Substitutions in a minibinder against a DUF523 domain-containing protein

The target was a DUF523 domain-containing protein.

Target sequence: MKILVSRCLLGENCRYKGDNCKNEKVLALGKEHELIGVCPEVDGGLSTPRLPAERVGDKVVASDGRDVTKEYLLGANLALQKAKENCVDFCVFKAKSPSCGCGLIYDGTFGGKLVEGNGVTSELFLKNGYTVKTEETL

Starting binder sequence: QEEFYYDYDDEDDDPEYIAWLFEQARKEVGGDPELRRMFRRMMRRAREAGSLRKMRRLLYAFLRRMYEIQERRARQQ

Predicted starting complex, target first:
Amino acid sequence: MKILVSRCLLGENCRYKGDNCKNEKVLALGKEHELIGVCPEVDGGLSTPRLPAERVGDKVVASDGRDVTKEYLLGANLALQKAKENCVDFCVFKAKSPSCGCGLIYDGTFGGKLVEGNGVTSELFLKNGYTVKTEETL
Amino acid sequence: QEEFYYDYDDEDDDPEYIAWLFEQARKEVGGDPELRRMFRRMMRRAREAGSLRKMRRLLYAFLRRMYEIQERRARQQ
Repeated sequence: MKILVSRCLLGENCRYKGDNCKNEKVLALGKEHELIGVCPEVDGGLSTPRLPAERVGDKVVASDGRDVTKEYLLGANLALQKAKENCVDFCVFKAKSPSCGCGLIYDGTFGGKLVEGNGVTSELFLKNGYTVKTEETL
Repeated sequence: QEEFYYDYDDEDDDPEYIAWLFEQARKEVGGDPELRRMFRRMMRRAREAGSLRKMRRLLYAFLRRMYEIQERRARQQ
């Protein structure tokens, strides 16, 4: 199968602090499947490192108050295009991310509180019929 | 009701990232006297904070306040 995967789970230093979330269970999928990496935040034009962001309704706001929704939407659409071009079977996205989170995301207060919801990219993929898992729901 | 957590749990203290935050704040302040006074106040609070996590949150608050001031000034031009 072909699996679209958040690049930080593959060990790329693309998270906001410039670190990664390398995950051995996700990497192990590459033994039997083709893993295709995306980072919608970076692909949508955000730098590494960068200020963290959290989703509030239809907007994504950085910790300094700047609206970064445009970059998140661009990255989400580029990831969707890549999934369609490669005939991706399902996704493994980074949990809790304002882009890739699925089921649980931070609530926009930067206080560590989780609420039910999806990141911008996961929401777009679900609306387009893709199965989205995270490293916490594998 | 599910338990919820503040974001410290999966976030180790990262001195390189904290240093990056200080540098971003310093660059944005530049030579502006009001922003420099605010930055010095924030720095005093950060030295008293006792943890890198608290320093990071003070930096976020400072950057937010600075952005608000800069946006207000831009609208007045």

All structures and binding outcomes described here were computed, and none was measured.

Trial 1. The starting design, the initial reference, received Arg64 to Lys in helix 3. The arginine had hydrogen-bonded to the backbone of target Ser63 and rested against target Asp64. The substitution was predicted to be tolerated, with about the same rank, and was not kept. Lysine retained the Asp64 contact without the hydrogen bond, while binder Tyr5 gained packing against target Leu114. The bond therefore seemed dispensable or replaceable.

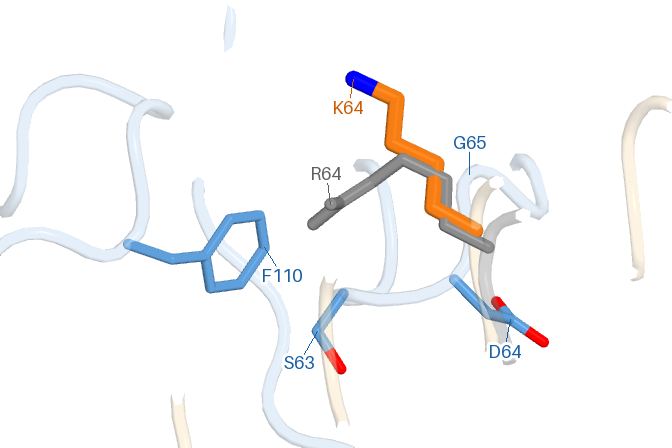
Binder Arg64 to Lys, with the old side chain gray, the new one orange, and target Ser63, Asp64, Gly65 and Phe110 blue. Throughout, dashed lines are the polar contacts of just the one model drawn; only those that persist from model to model count as bonds in the text.

Trial 2. Leu21 to Arg and Glu28 to Ile changed two helix 1 residues that only grazed target Leu51 and Arg66, respectively. The variant ranked far worse and could not be placed reliably on the target. Putting a charge beside a leucine, or removing an acid near an arginine, could each have contributed.

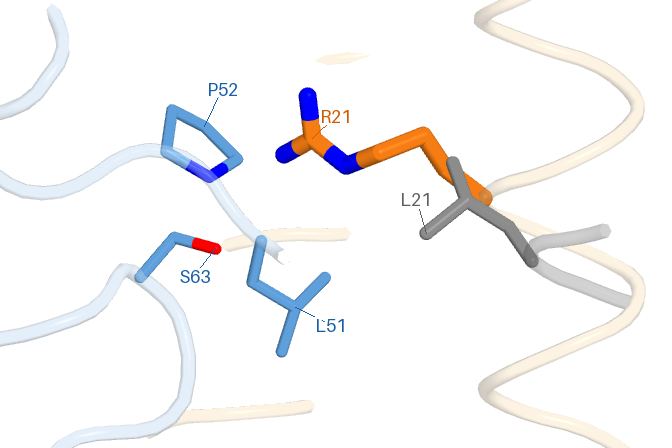
Binder Leu21 to Arg, near target Leu51, Pro52 and Ser63.

Trial 3. Asp7 to Asn was paired with Arg64 to Asn. Asp7, in the binder's N-terminal loop, had brushed target Tyr106 and Gly112, while Arg64 had met target Ser63 and Asp64. The pair came out behind in the prediction. With no dependable model of the complex, the cost could not be assigned to either lost charge.

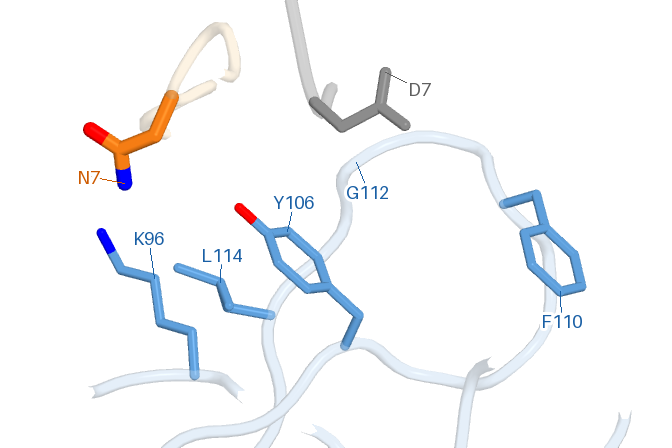
Binder Asp7 to Asn, overlaid on the reference pose near target Lys96, Tyr106 and Gly112.

Trial 4. This trial combined Phe4 to Val, Tyr17 to Gly, Leu21 to Gly and Arg64 to Lys. Tyr17, in helix 1, had lain against target Tyr16, Lys17 and Pro49 and hydrogen-bonded to the backbone of target Arg50. Phe4 and Leu21 had skimmed target Leu114 and Leu51, respectively, and Arg64 had engaged target Ser63 and Asp64. The result was a far poorer predicted binder, with uncertain placement. The glycines were plausible causes, since they remove side-chain packing and tend to loosen helices.

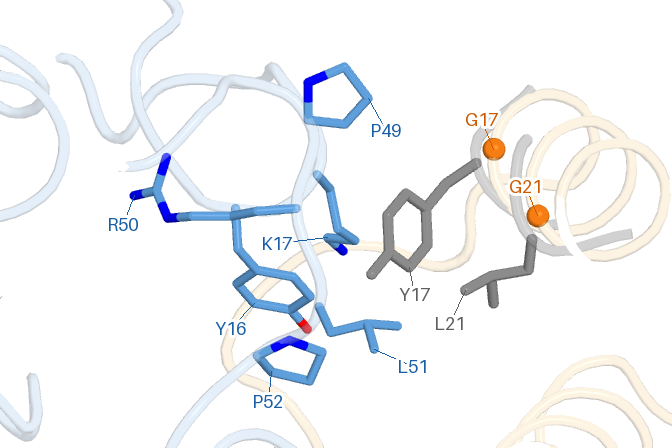
Binder Tyr17 to Gly and Leu21 to Gly, overlaid on the reference pose near target Tyr16, Lys17, Pro49 and Leu51.

Trial 5. Asp14 to Tyr altered a loop residue in faint contact with target Lys17, and Tyr67 to Asp replaced a helix 3 ring lying on target Gly65 and Arg66. Together they were predicted to be damaging. No trustworthy arrangement emerged, though losing the ring's broad surface may have mattered.

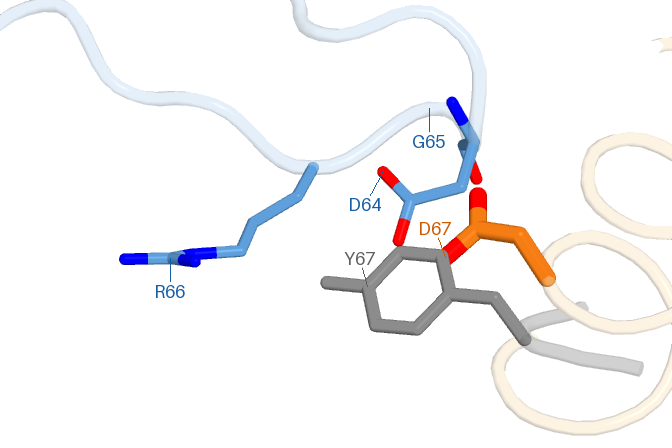
Binder Tyr67 to Asp, beside target Asp64, Gly65 and Arg66.

Trial 6. Leu63 to Arg and Arg64 to Gln changed neighbors in helix 3, the former touching target Leu51 and the latter target Ser63 and Asp64. This design ranked worse. Its contacts could not be established, but a long, charged side chain may have been a poor partner for the target's nonpolar Leu51.

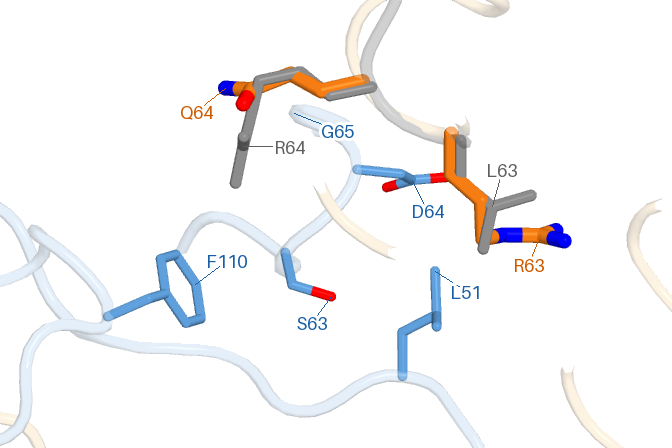
Binder Leu63 to Arg and Arg64 to Gln, overlaid on the reference pose near target Leu51, Ser63 and Asp64.

Trial 7. The binder's loop received Tyr5 to Phe and Asp10 to Tyr. Tyr5 had lightly touched target Gly112, Lys113 and Leu114, and Asp10 had no lasting partner. The variant came out ahead in the prediction and became the reference. Phe5 packed against target Leu104 and formed a backbone-to-backbone hydrogen bond with target Leu114. Tyr10 hydrogen-bonded to target Glu54 and covered target Tyr106, Phe110, Gly111 and Gly112, while binder Asp7 also engaged Tyr106. Fuller engagement of the loop probably helped, although this trial did not separate the substitutions.

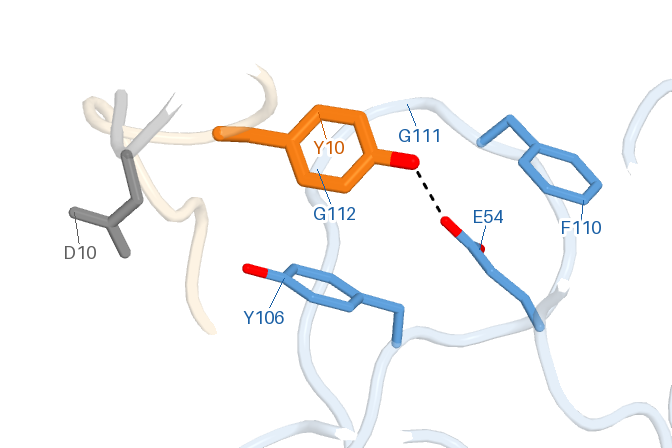
Binder Asp10 to Tyr near target Glu54, Tyr106 and Phe110, with the old binder overlaid on the new pose.

Trial 8. Leu63 to His was tried alone, at a position that contacted target Leu51 and Asp64 in the reference. It was predicted to stabilize the complex and was carried forward. Histidine kept only the Leu51 contact, but binder Trp20, Tyr60 and Tyr67 gained packing against target Arg50, Leu51 and Asp64, respectively. The compact ring may have let the surrounding helices settle more snugly.

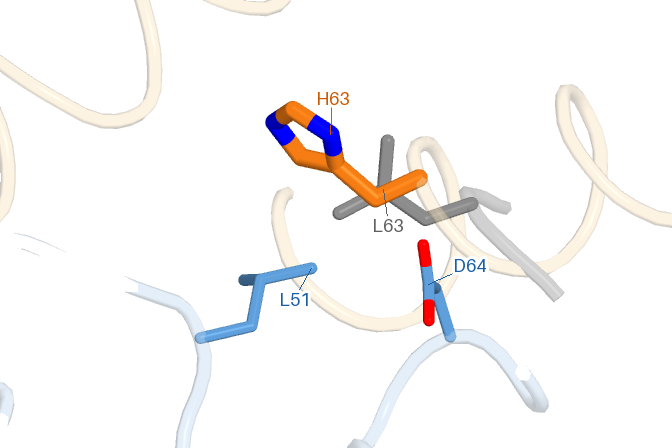
Binder Leu63 to His, beside target Leu51 and Asp64.

Trial 9. Asp12 to Gly changed a loop residue that formed a salt bridge with target Lys17. The variant was a poorer predicted binder. Gly12 made a backbone hydrogen bond to target Tyr16, and binder Glu11 and Asp14 found salt bridges to target Arg15 and Lys17, but binder Tyr10 and Tyr60 lost some packing. Those losses, or glycine's flexibility, may have outweighed the new polar contacts.

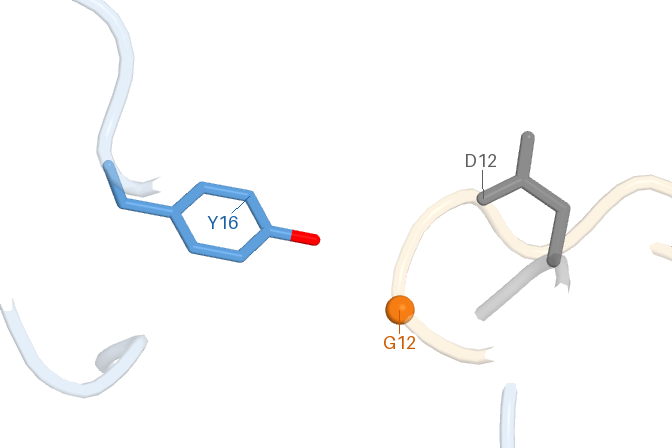
Binder Asp12 to Gly near target Tyr16, with the old binder overlaid on the new pose.

Trial 10. The substitutions were Phe4 to Leu, Asp12 to Phe, Tyr67 to Phe and Gln70 to Glu. In that order, the old residues had leaned on target Lys113, paired with target Lys17, covered target Asp64 through Arg66, and grazed Arg66. The combination was predicted to be highly damaging. Leu4 reached target Val115 and Phe12 reached target Tyr16 and Pro52, while the other two positions kept their contacts. Binder Tyr17, however, lost its hold on target Lys17 and Arg50, which may have been costly alongside the missing Asp12 salt bridge.

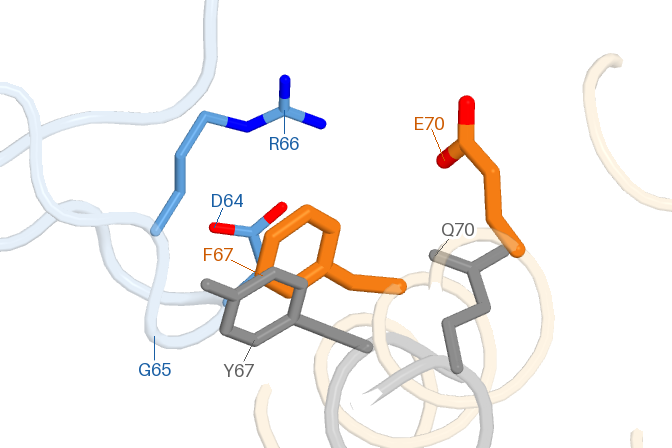
Binder Tyr67 to Phe and Gln70 to Glu, near target Asp64, Gly65 and Arg66.

Trial 11. Tyr17 to Met accompanied Leu21 to Gln. The tyrosine had sat against target Tyr16, Lys17 and Pro49 while bonding to the Arg50 backbone, and the leucine had just reached target Leu51. The design came out far behind in the prediction, with no well-defined complex. Methionine lacks both ring and hydroxyl, a possible explanation, but the polar residue at binder position 21 could equally have been responsible.

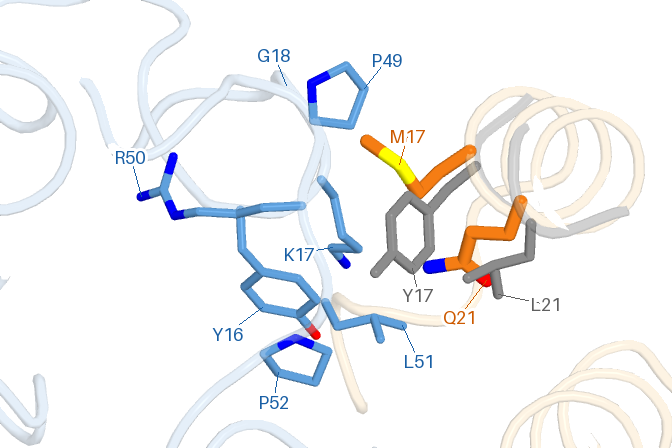
Binder Tyr17 to Met and Leu21 to Gln, overlaid on the reference pose near target Tyr16, Lys17, Arg50 and Leu51.

Trial 12. Leu21 to Tyr, made alone, enlarged the helix 1 residue at the edge of target Leu51. It ranked far worse. Yet tyrosine packed against target Leu51 and Pro52 and hydrogen-bonded to target Ser63, while binder Tyr60 lost its Leu51 contact. These contacts did not explain so large a setback. Leucine may have supported the binder's own packing, since every variant replacing it fared far worse.

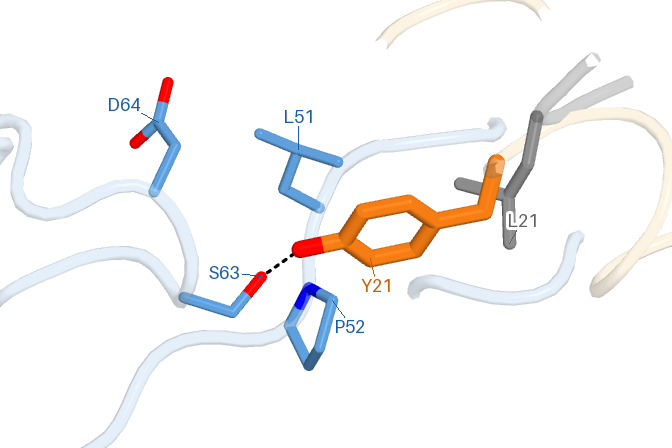
Binder Leu21 to Tyr, near target Leu51, Pro52, Ser63 and Asp64.

Trial 13. Phe5 to Tyr restored a hydroxyl to the loop ring that lay against target Leu104 and Leu114, at a position also bonded to the Leu114 backbone. The reversal was predicted to destabilize the complex. Tyrosine kept those contacts and the loop gained polar ones, but binder Tyr60 and His63 lost touch with target Leu51. The isolated comparison favored phenylalanine in this reference, perhaps because a hydroxyl suited the leucine patch less well.

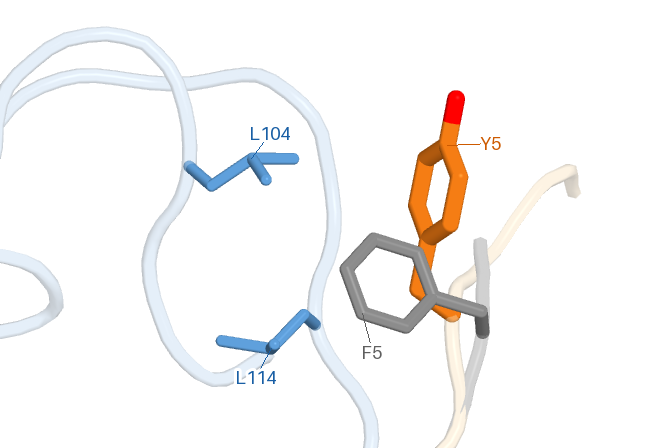
Binder Phe5 to Tyr, beside target Leu104 and Leu114.

Trial 14. Tyr6 to Arg and Asp12 to Pro replaced a ring resting on target Gly112 and an acid paired with target Lys17. The variant came out about level in the prediction, so the reference stood. Neither new residue held a steady contact, the binder shifted, and its Phe4 and Phe5 lost interactions. The loop apparently had more than one workable arrangement.

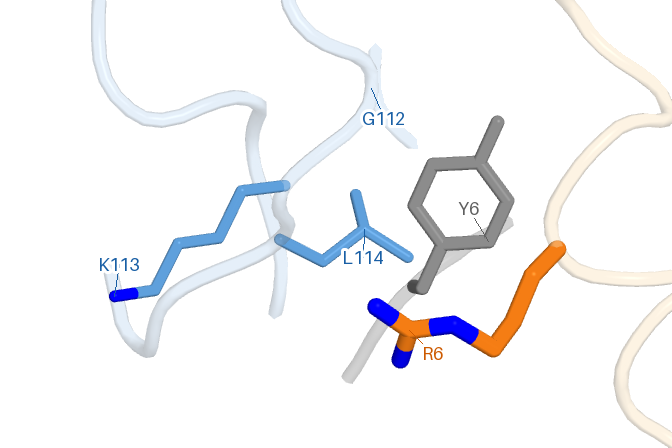
Binder Tyr6 to Arg near target Gly112, Lys113 and Leu114, with the old binder overlaid on the new pose.

Trial 15. Glu3 to Lys was combined with His63 to Arg. Glu3 had made glancing contact with target Leu114, Val115 and Glu116, and His63 had rested on target Leu51. The pair ranked worse. Both positions kept their contacts, although binder Phe5 lost its packing on target Leu114. The cause was unclear: arginine at position 63 again accompanied a decline, but again had a partner substitution.

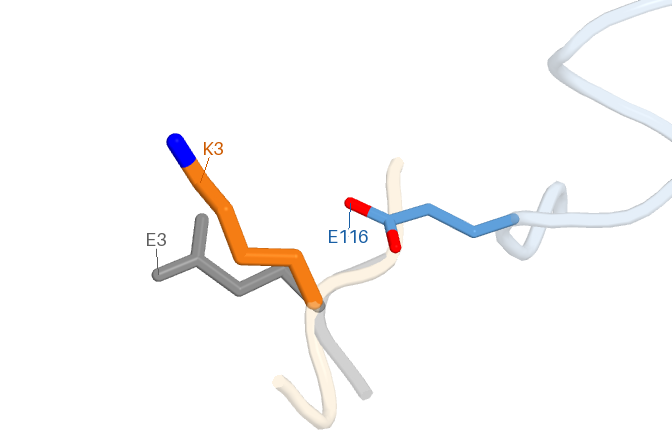
Binder Glu3 to Lys, near target Glu116.

Trial 16. Phe5 to Gly, Asp7 to Trp, Tyr17 to Phe and Tyr67 to Trp were made together. Phe5 had contacted target Leu104 and Leu114, and Asp7 had a salt bridge to target Lys96 and hydrogen bonds to target Tyr106 and Gly112. Tyr17 had engaged target Tyr16, Lys17, Pro49 and Arg50, and Tyr67 target Asp64 through Arg66. A far poorer predicted binder resulted. In a shifted pose, Gly5 and Trp7 had no stable partners, Phe17 lacked the hydrogen bond to target Arg50, and Trp67 retained only target Arg66. Weakening several anchors at once was the likely cause.

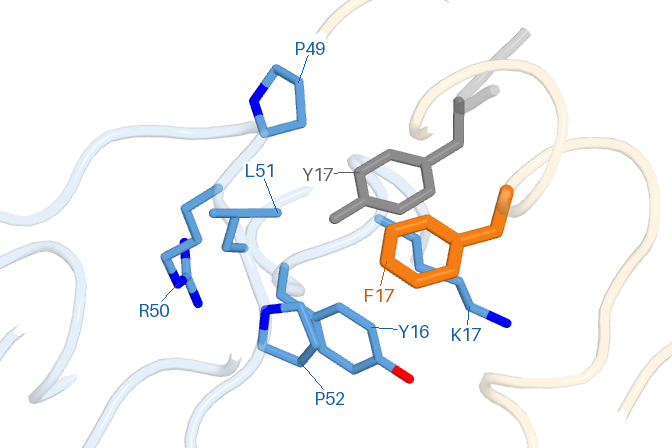
Binder Tyr17 to Phe, near target Tyr16, Lys17, Pro49, Arg50 and Pro52.

Trial 17. Tyr10 to Asp was paired with Ile69 to Val. Tyr10 had bonded to target Glu54 and covered target Tyr106 and Phe110 through Gly112, whereas Ile69, in helix 3, had no persistent target contact. The pair was predicted to be advantageous and entered the reference. Neither new residue engaged the target steadily. The pose shifted, binder Phe4 and Phe5 gave up contacts, and binder Tyr8 now packed against target Pro52 and Glu54, hydrogen-bonding to the latter. One tyrosine seemed to have taken over from another, which could explain why both adding and removing Tyr10 accompanied gains.

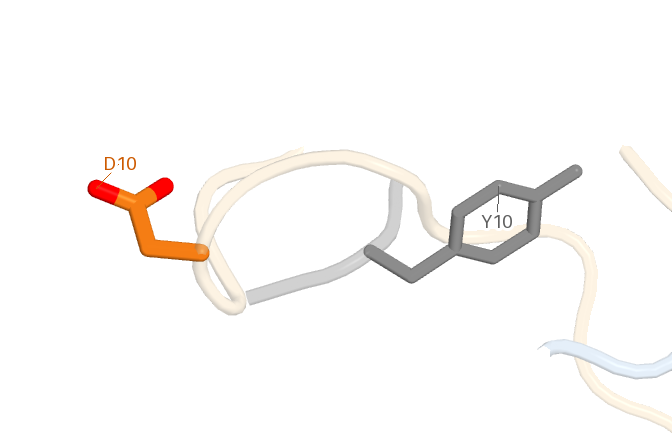
Binder Tyr10 to Asp, with the old binder overlaid on the new pose and no target residue close enough to draw.

Trial 18. The reference received Phe4 to Gln, Glu11 to Asp, Glu71 to Gln and Arg73 to Gln. Phe4 had skimmed target Thr109, Phe110 and Gly111, and the others had no consistent target partner. The variant ranked better and became the reference. Asp11 hydrogen-bonded to target Tyr16 and formed a salt bridge with target Lys17, while the glutamines made little or no contact. Binder Asp9 and Glu28 gained salt bridges to target Lys96 and Arg66, respectively. Improved charge pairing was a likely reason, though no single substitution could be credited.

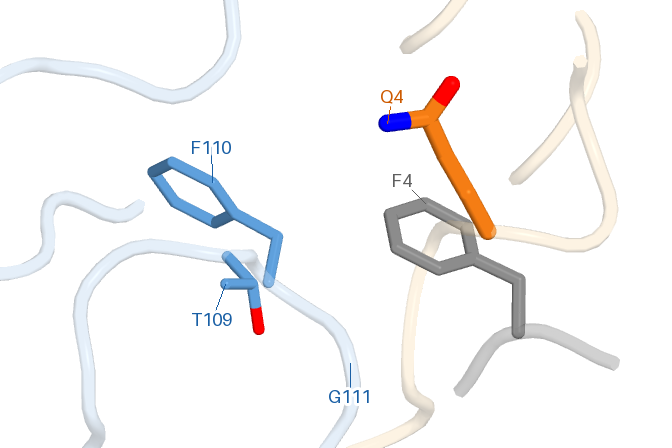
Binder Phe4 to Gln, near target Thr109, Phe110 and Gly111.

The design from trial 18 was the best overall and a far better predicted binder than the start. It carried Phe4 to Gln, Tyr5 to Phe, Glu11 to Asp, Leu63 to His, Ile69 to Val, Glu71 to Gln and Arg73 to Gln.

Final binder sequence: QEEQFYDYDDDDDDPEYIAWLFEQARKEVGGDPELRRMFRRMMRRAREAGSLRKMRRLLYAFHRRMYEVQQRQARQQ

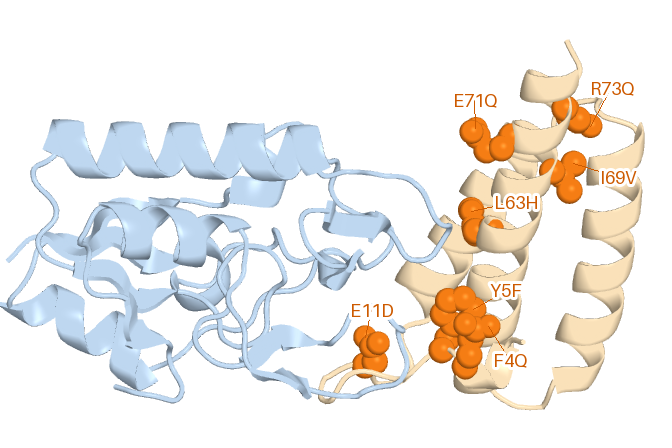
The final complex, with the target pale blue, the binder pale orange, and side chains that differ from the start as orange spheres.

Against this target, the predictions favored a binder loop with an aromatic stretch followed by an acidic one. In the final model, Phe5 lay against target Ser63 and Phe110, Tyr6 against target Tyr106, Gly111 and Gly112, and Tyr8 offered a hydrogen bond to target Glu54. Aspartates at binder positions 9 to 12 complemented the target's positively charged Lys96, Arg15 and Lys17.

In helix 1, the favored design had Tyr17 for packing and a hydrogen bond to the target's Arg50 backbone, Trp20 over target Pro49 and Arg50, leucine at position 21, and Glu28 opposite target Arg66. In helix 3, the rings of Tyr60 and His63 met target Leu51, arginine or lysine at position 64 met target Asp64, and Tyr67 spanned target Asp64 through Arg66.

The predictions argued most strongly against replacing binder Leu21, despite its slight target contact. Glycine at binder position 12 and tyrosine at position 5 were each unfavorable when tried alone. Replacing binder Asp7, Tyr17 or Tyr67, or placing arginine at position 63, also accompanied poorer predicted binding, although these were tested only in combinations.